User: I have a target and a nanobody to improve against it. The target is the cysteine-rich CPCC domain-containing protein from Enterobacterales, possibly just one domain of it.
Target sequence: MTVMTRRSALKIFSIYQVALLSKVDIDSLLFAEYNDKESGEPIMYESIYNDEVQDFLIDSHADVIFFGVSNEYLLSFLKKRFNCEFVILGDEPELNKCPCCGYLTLPQRGQYDVCPVCLWEDDGRSEEWIDSYSTANHSSLKDYRLLKLGEISKEDVFYRRGS
Starting nanobody: QVQLQQSGGGLVQAGGSLRLSCAASGRESNYYDDGWFRQAPGKEREFVGGITGVFGIRTYADSVRGRFTISRDDAKATVYLQMNSLKPEDTAVYYCATVKSISLVLRPEEFDIWGQGTQVTVSS

The two are predicted to dock like this:
Amino acid sequence: MTVMTRRSALKIFSIYQVALLSKVDIDSLLFAEYNDKESGEPIMYESIYNDEVQDFLIDSHADVIFFGVSNEYLLSFLKKRFNCEFVILGDEPELNKCPCCGYLTLPQRGQYDVCPVCLWEDDGRSEEWIDSYSTANHSSLKDYRLLKLGEISKEDVFYRRGS
Amino acid sequence: QVQLQQSGGGLVQAGGSLRLSCAASGRESNYYDDGWFRQAPGKEREFVGGITGVFGIRTYADSVRGRFTISRDDAKATVYLQMNSLKPEDTAVYYCATVKSISLVLRPEEFDIWGQGTQVTVSS
Repeated sequence: MTVMTRRSALKIFSIYQVALLSKVDIDSLLFAEYNDKESGEPIMYESIYNDEVQDFLIDSHADVIFFGVSNEYLLSFLKKRFNCEFVILGDEPELNKCPCCGYLTLPQRGQYDVCPVCLWEDDGRSEEWIDSYSTANHSSLKDYRLLKLGEISKEDVFYRRGS
Repeated sequence: QVQLQQSGGGLVQAGGSLRLSCAASGRESNYYDDGWFRQAPGKEREFVGGITGVFGIRTYADSVRGRFTISRDDAKATVYLQMNSLKPEDTAVYYCATVKSISLVLRPEEFDIWGQGTQVTVSS
């Protein structure tokens, strides 16, 4: 039984995702400006394969984009890639259920965080207010669900579904 | 509804500068990518540059790199295009656009909400 920290598992997953960026994505990034962490000034790199750019992409995905990826998904990913069983040390963050898609993706309710699964911009509403218009989403929660749930491929979801 | 209101533009001599503004209404968060496009008479619309909502990563078309700068004021939900060292070839109608996004990668083909357009004319 191989042991890995959650942070390390997220970094491996992120390295894999960055390595799989499409040619269109790579072309977009080649002309990007990045803010220097020390000075805050914009800098441009000649290549996305520069170590500093790679570190930024990997860490940004691991720490921010994939913050809420489930340990269950990470274990499945690791088993498939390494063909062995892992134990992940570290708990998933405590996330709230998105009222649209039901996945555990929101750090707090009512803070206008955007769900990475369905793009619901969370104004804090619940089933009690399902028919009320959401200014942030330009729709009621009910209508937003009807639009978005048919678009979600469950195979591609990295997050835990809430009860 | 998210709506984009453009301002700025006009006539300028070659070598001059202009600043375009694009103010968004109906947005409650900063999870939007903002972009600038332009269309010259008889040509297809082309990407000029953009800025991601997440981390504020800026991307520019090669033809404007070093001359144009994108900035954004999150409190005003306004994105700016500072155009310096203008050339007659920069003459076009300029459009801002936006899309809800949590990606680090700006994808010009995914923009779905557009401003009304602003004419920029650079005389020789």
Where does the nanobody sit, and how far can I trust the picture?

Model: Treat all of it, poses and effects alike, as plausible model predictions that no experiment has checked. Numbering runs sequentially along each chain.

The modelled site mixes greasy and acidic surface. Target helices offer L29, F31, F56, V64 and I65, along with D25 and H61; strands offer Y112, D113, V114 and E121; E33 lies in a loop. In the nanobody's CDR1, E28 touches target Y112 and A136, S29 and Y32 hydrogen-bond to E121, and Y31 packs on V114. In CDR2, F55 and I57 meet F56, while R58 pairs with E33. In CDR3, K100 pairs with E121, I102 packs on V114 and P116, L104 on H61 and I65, and R107 pairs with D25.

User: The first step changes two CDR1 residues together, S29K/Y31I. What happens?

Model: The pair is predicted to destabilize the complex, so the parent stays as it is. S29 hydrogen-bonds to target E121; K29 gives that up for a salt bridge with D113 and packing on Q111 and Y112. I31 still packs on V114, as Y31 does. The lost E121 contacts may outweigh the new charge pair, but the two swaps can't be separated.

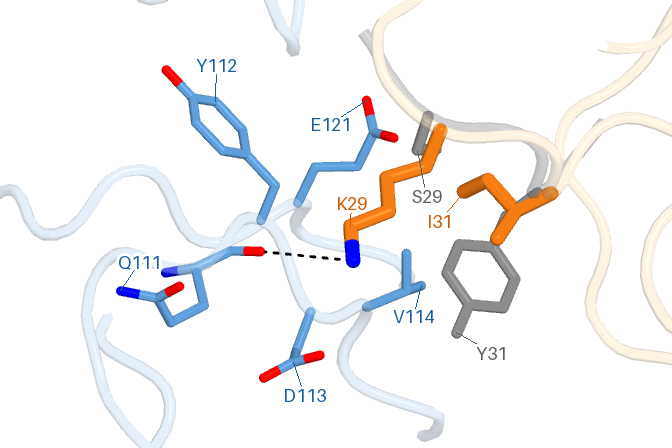
S29K/Y31I near target Q111, Y112, D113, V114 and E121, with the old side chains gray, the new ones orange and the target's residues blue. Each close-up shows one of several predicted models, with close polar atoms joined by dashes; the text counts only contacts that most of the models share.

User: Next is Y32H/I102F, one swap in CDR1 and one in CDR3. Better or worse?

Model: Neither: predicted affinity is about the same, and the parent is kept. H32 has no lasting target contact, where Y32 hydrogen-bonds to E121. F102 keeps P116 but trades V114 for I65. The salt bridge from K100 to E121 also disappears. The new greasy contact perhaps offsets some of these losses.

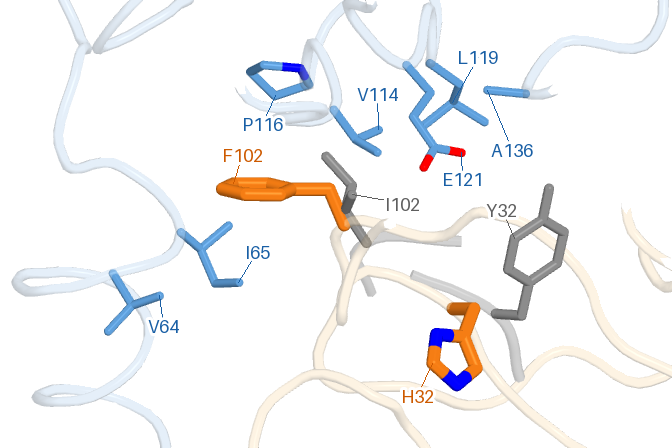
Y32H/I102F, with target V64, I65, V114, P116, L119, E121 and A136 drawn.

User: What about Y32L/I57F, which puts a leucine in CDR1 and a phenylalanine in CDR2?

Model: Predicted affinity is much lower, and the parent stands. In it, Y32 hydrogen-bonds to E121 and I57 packs on F56. With both swaps the model finds no pose it can trust, so there are no new contacts to reason from, and either change could be at fault.

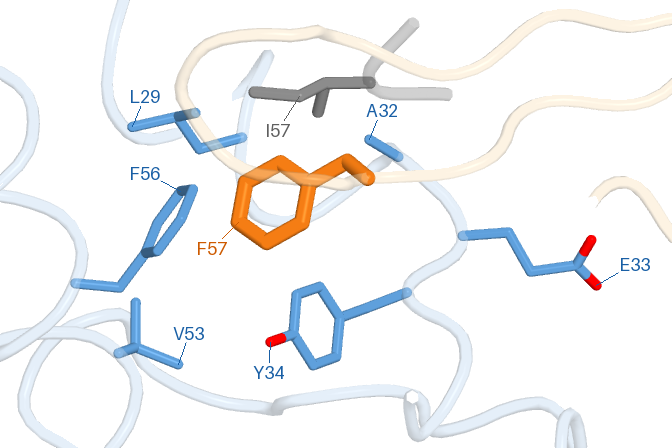
I57F beside target L29, A32, E33, Y34, V53 and F56.

User: Then try position 57 alone, with I57Y.

Model: This single swap is also predicted to destabilize the complex strongly, so it is dropped. I57 packs on target F56; for Y57 the model again settles on no reliable placement. A bulky ring may simply be too large here, though without a dependable pose that remains a guess.

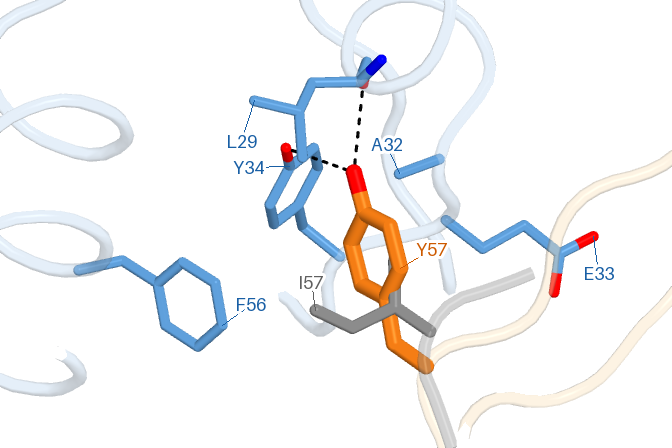
I57Y beside target L29, A32, E33, Y34 and F56.

User: Next door in CDR2, how does R58T do?

Model: The model sees essentially no change, and the parent remains. R58 makes a salt bridge with E33 and a hydrogen bond to N35. T58 loses both but keeps the backbone-to-backbone hydrogen bond with E33, and the binder's D62 now packs on F31. The retained backbone link may be why so little is lost.

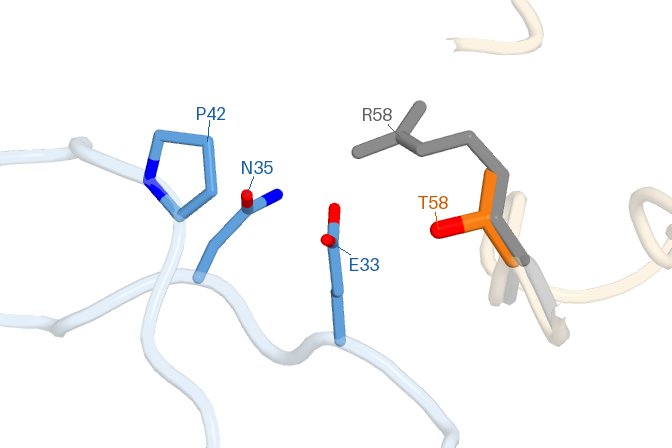
R58T beside target E33, N35 and P42.

User: Now two larger aromatics at once, Y31W/L104Y?

Model: Predicted affinity is lower, so the parent holds. That is surprising from the contacts alone: W31 still packs on V114, and Y104 adds L29 and L57 to the H61 and I65 that L104 already touches, plus a hydrogen bond to H61. Against that, K100 loses its hydrogen bond to the backbone of L119. The contacts don't settle which swap costs more.

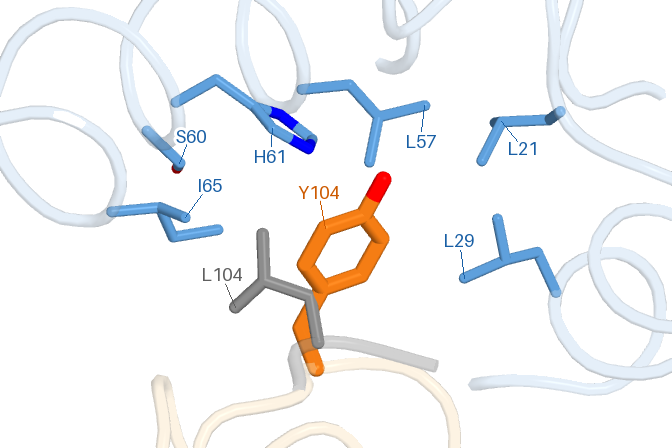
L104Y among target L21, L29, L57, S60, H61 and I65.

User: What does E28K do, reversing a charge at the edge of CDR1?

Model: It is predicted to stabilize the complex, and it becomes the new parent. E28 packs on Y112 and A136; K28 keeps only Y112. The gain therefore doesn't come from more packing. With acidic D113 and E121 in the same region of the target, a positive charge probably suits the spot better than a negative one.

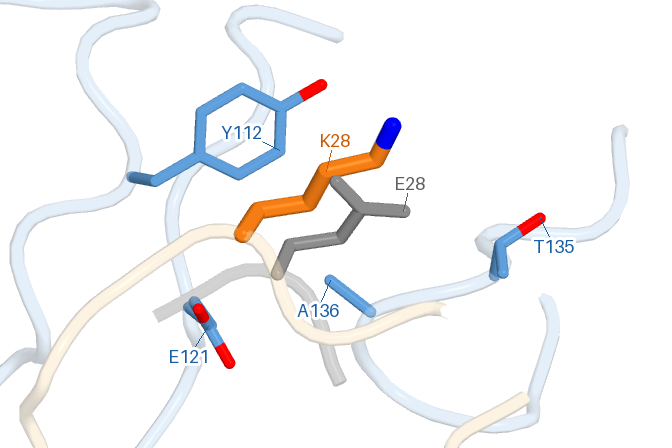
E28K near target Y112, E121, T135 and A136.

User: On top of that, I57V/L104I reshapes two greasy side chains. Does it help?

Model: Yes, predicted affinity is higher, and both swaps are carried forward together. V57 keeps F56 and adds Y34. At 104, leucine packs on S60 and H61, while isoleucine reaches F56, L57 and I65. That is a more greasy set of neighbors, which may favor the pair, but the gain can't be divided between the two.

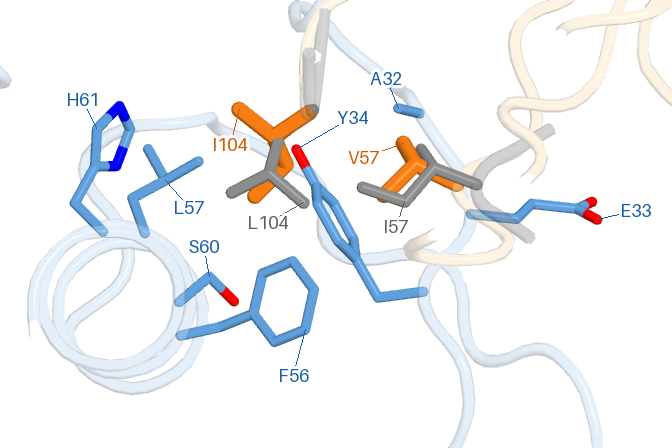
I57V/L104I among target A32, E33, Y34, F56, L57, S60 and H61.

User: And I102L in CDR3?

Model: Predicted affinity barely moves, and the parent stays. Both side chains pack on V114 and P116. They are equally greasy and alike in size, which fits the flat result.

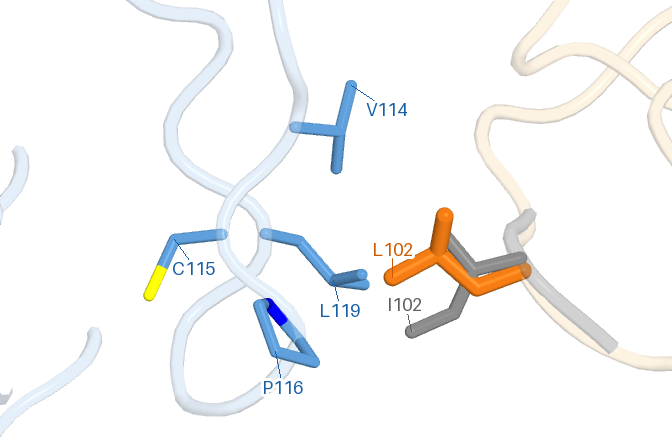
I102L beside target V114, C115, P116 and L119.

User: The next step is S29G/R107F, touching CDR1 and CDR3. What follows?

Model: The pair is predicted to destabilize the complex, so it isn't kept. S29's side chain hydrogen-bonds to E121; G29 has no such side chain and bonds through its backbone instead. R107 gives up its salt bridge with D25, and F107 packs on L21 and V24. Losing polar partners for two acidic residues is a likely cost, shared in unknown proportion.

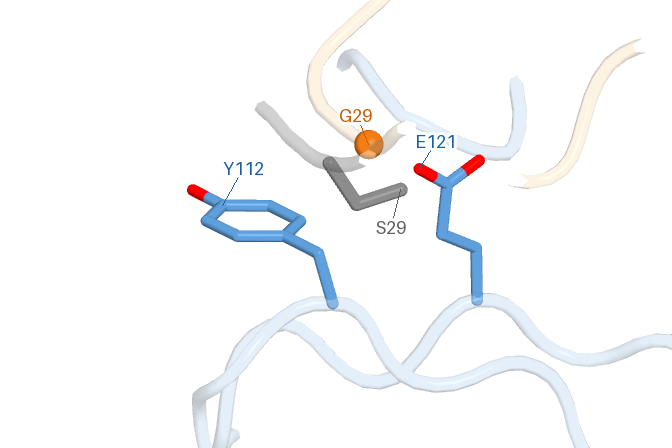
S29G beside target Y112 and E121.

User: Position 28 again: what if K28T removes the charge?

Model: Predicted affinity is lower, and lysine stays in the parent. T28 still packs on Y112 and even gains a hydrogen bond to E121, so the contact list looks no poorer. The missing positive charge near acidic residues is the likeliest reason, in line with E28K.

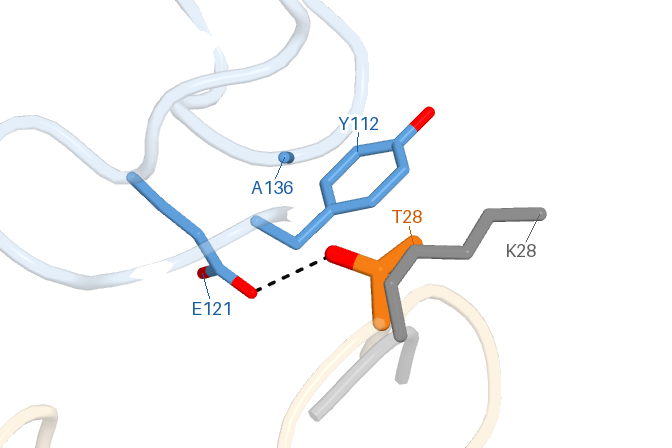
K28T beside target Y112, E121 and A136.

User: And K28T/I104L, the same threonine with leucine back at 104?

Model: This pair is predicted to destabilize the complex strongly, a bigger drop than K28T alone gives against the same parent. T28 packs on Y112 and A136 and hydrogen-bonds to E121. L104 keeps F56 and L57 but exchanges I65 for H61. The extra loss suggests that isoleucine is preferred at 104, at least alongside T28.

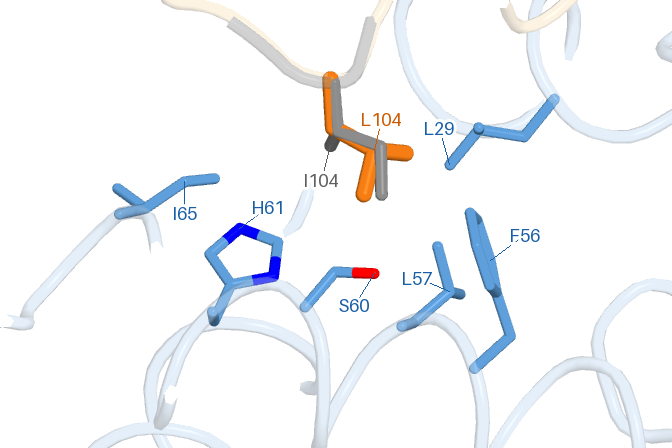
I104L among target L29, F56, L57, S60, H61 and I65.

User: What about R58Y/L106F, in CDR2 and CDR3?

Model: Predicted affinity falls, and the parent is unchanged. Y58 keeps the backbone-to-backbone hydrogen bond with E33 but loses R58's hydrogen bond to N35 and its packing on P42. F106 keeps the backbone hydrogen bond to S28. Elsewhere M55's predecessor, F55, and V57 each lose a contact, with F56 and Y34 respectively. No single cause stands out.

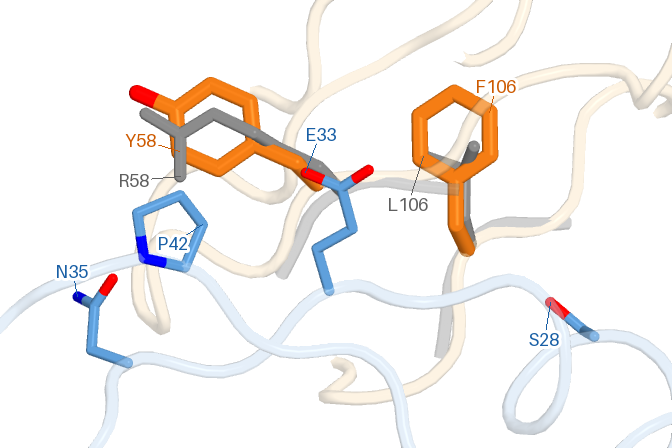
R58Y/L106F beside target S28, E33, N35 and P42.

User: Y31 has only changed alongside other residues so far. What does Y31T do alone?

Model: It is predicted to destabilize the complex strongly, so tyrosine stays. Y31 packs on D113 and V114 and hydrogen-bonds to D113; T31 keeps only V114. Threonine is much smaller and has no ring, so it probably covers too little of this patch.

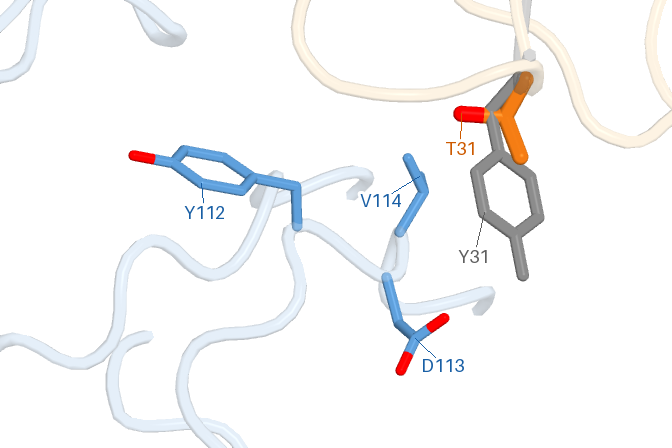
Y31T beside target Y112, D113 and V114.

User: How does F55M, a flexible chain for a ring in CDR2, compare?

Model: Predicted affinity is higher, and M55 joins the parent. It still packs on F56, S60 and V64, though it loses F55's contact with I65. Around S29 the contacts shift toward Y112. None of this clearly explains the gain; methionine's flexibility may help it settle among greasy neighbors.

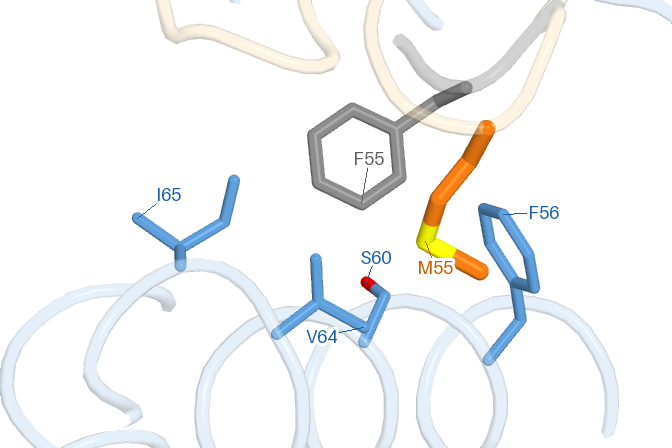
F55M beside target F56, S60, V64 and I65.

User: Now S29A/L106Q?

Model: The pair is predicted to destabilize the complex, and the parent is kept. S29 hydrogen-bonds to the backbone of Y112 and, through its own backbone, to E121; A29 holds no steady contact. Q106 loses the backbone hydrogen bond to S28 and is left with only a marginal touch there. K28 gains a salt bridge with D113, evidently not enough to compensate. The blame can't be split.

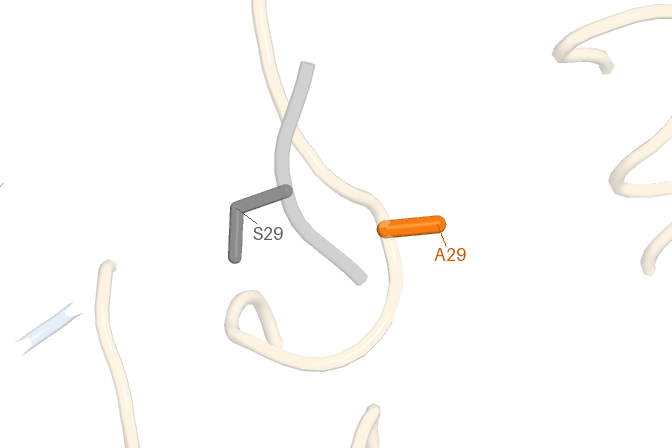
S29A, with the old binder laid onto the new pose and no target residue close enough to be drawn.

User: What if K100W puts a large aromatic in CDR3?

Model: Predicted affinity is much lower, so lysine remains. K100 forms a salt bridge with E121, hydrogen-bonds to the backbone of L119 and packs on V114. The model has no trustworthy pose for W100, so its contacts can't be read. Tryptophan's lack of charge to pair with E121 is a plausible part of the problem.

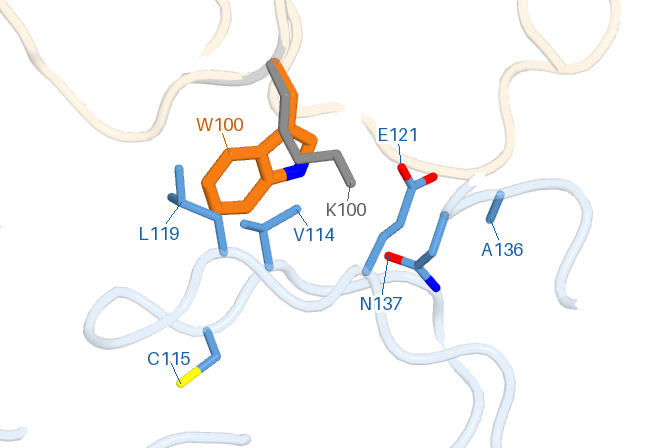
K100W laid onto the earlier design's pose, with target V114, C115, L119, E121, A136 and N137 drawn.

User: And R107Q, also in CDR3?

Model: The prediction is practically level, and the parent keeps R107. Arginine's salt bridge with D25 becomes a hydrogen bond from Q107 to the same residue. Keeping a polar partner for D25 may be enough.

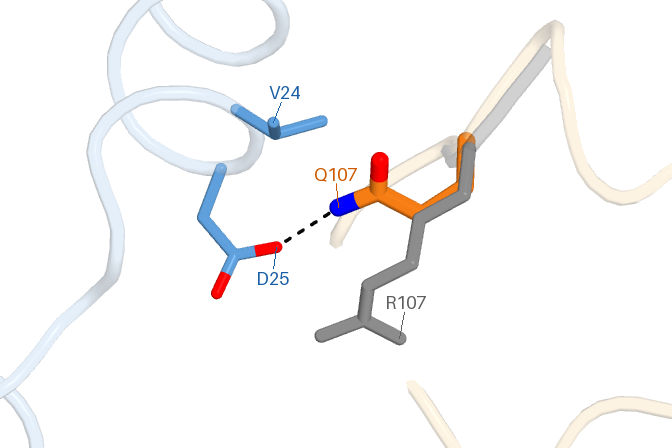
R107Q beside target V24 and D25.

User: So which design comes out on top, and how does it differ from the start?

Model: It is the current parent, carrying E28K, F55M, I57V and L104I. Its predicted affinity is far higher than the starting design's, and the model is confident of its interface.
Final nanobody: QVQLQQSGGGLVQAGGSLRLSCAASGRKSNYYDDGWFRQAPGKEREFVGGITGVMGVRTYADSVRGRFTISRDDAKATVYLQMNSLKPEDTAVYYCATVKSISIVLRPEEFDIWGQGTQVTVSS

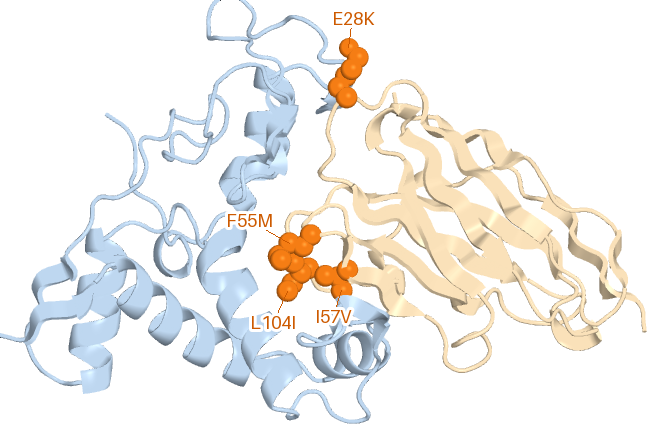
The whole final complex, with the target pale blue, the binder pale orange and the side chains that differ from the start as orange spheres.

User: What does this target want from a binder?

Model: The predictions favor a greasy center with positive and polar groups placed to meet the target's acids. At 28 they favor lysine over both glutamate and threonine, near Y112, D113 and E121. At 100, lysine suits E121 and the L119 backbone, and tryptophan is best avoided. Tyrosine at 31 looks important: threonine alone is costly, and isoleucine and tryptophan appear only in losing pairs. Serine at 29 seems worth keeping, though lysine, glycine and alanine were each tried only with a second swap.

Against F56 and its neighbors, methionine is preferred to phenylalanine at 55. Position 57 wants a compact aliphatic side chain; tyrosine alone does badly, and phenylalanine fails in a pair. Valine's edge over isoleucine there is unproven, since it arrived with L104I. At 104, isoleucine looks better than leucine, while tyrosine is doubtful, having been tried only beside Y31W.

Other positions are more forgiving. Isoleucine and leucine are equivalent at 102, threonine is tolerated at 58, and arginine or glutamine can serve D25 from 107. Positions 32 and 106 changed only in pairs, so their own preferences stay open. The broader caution is that added contacts don't guarantee a better prediction: Y31W/L104Y and K28T both gain some and still fall behind.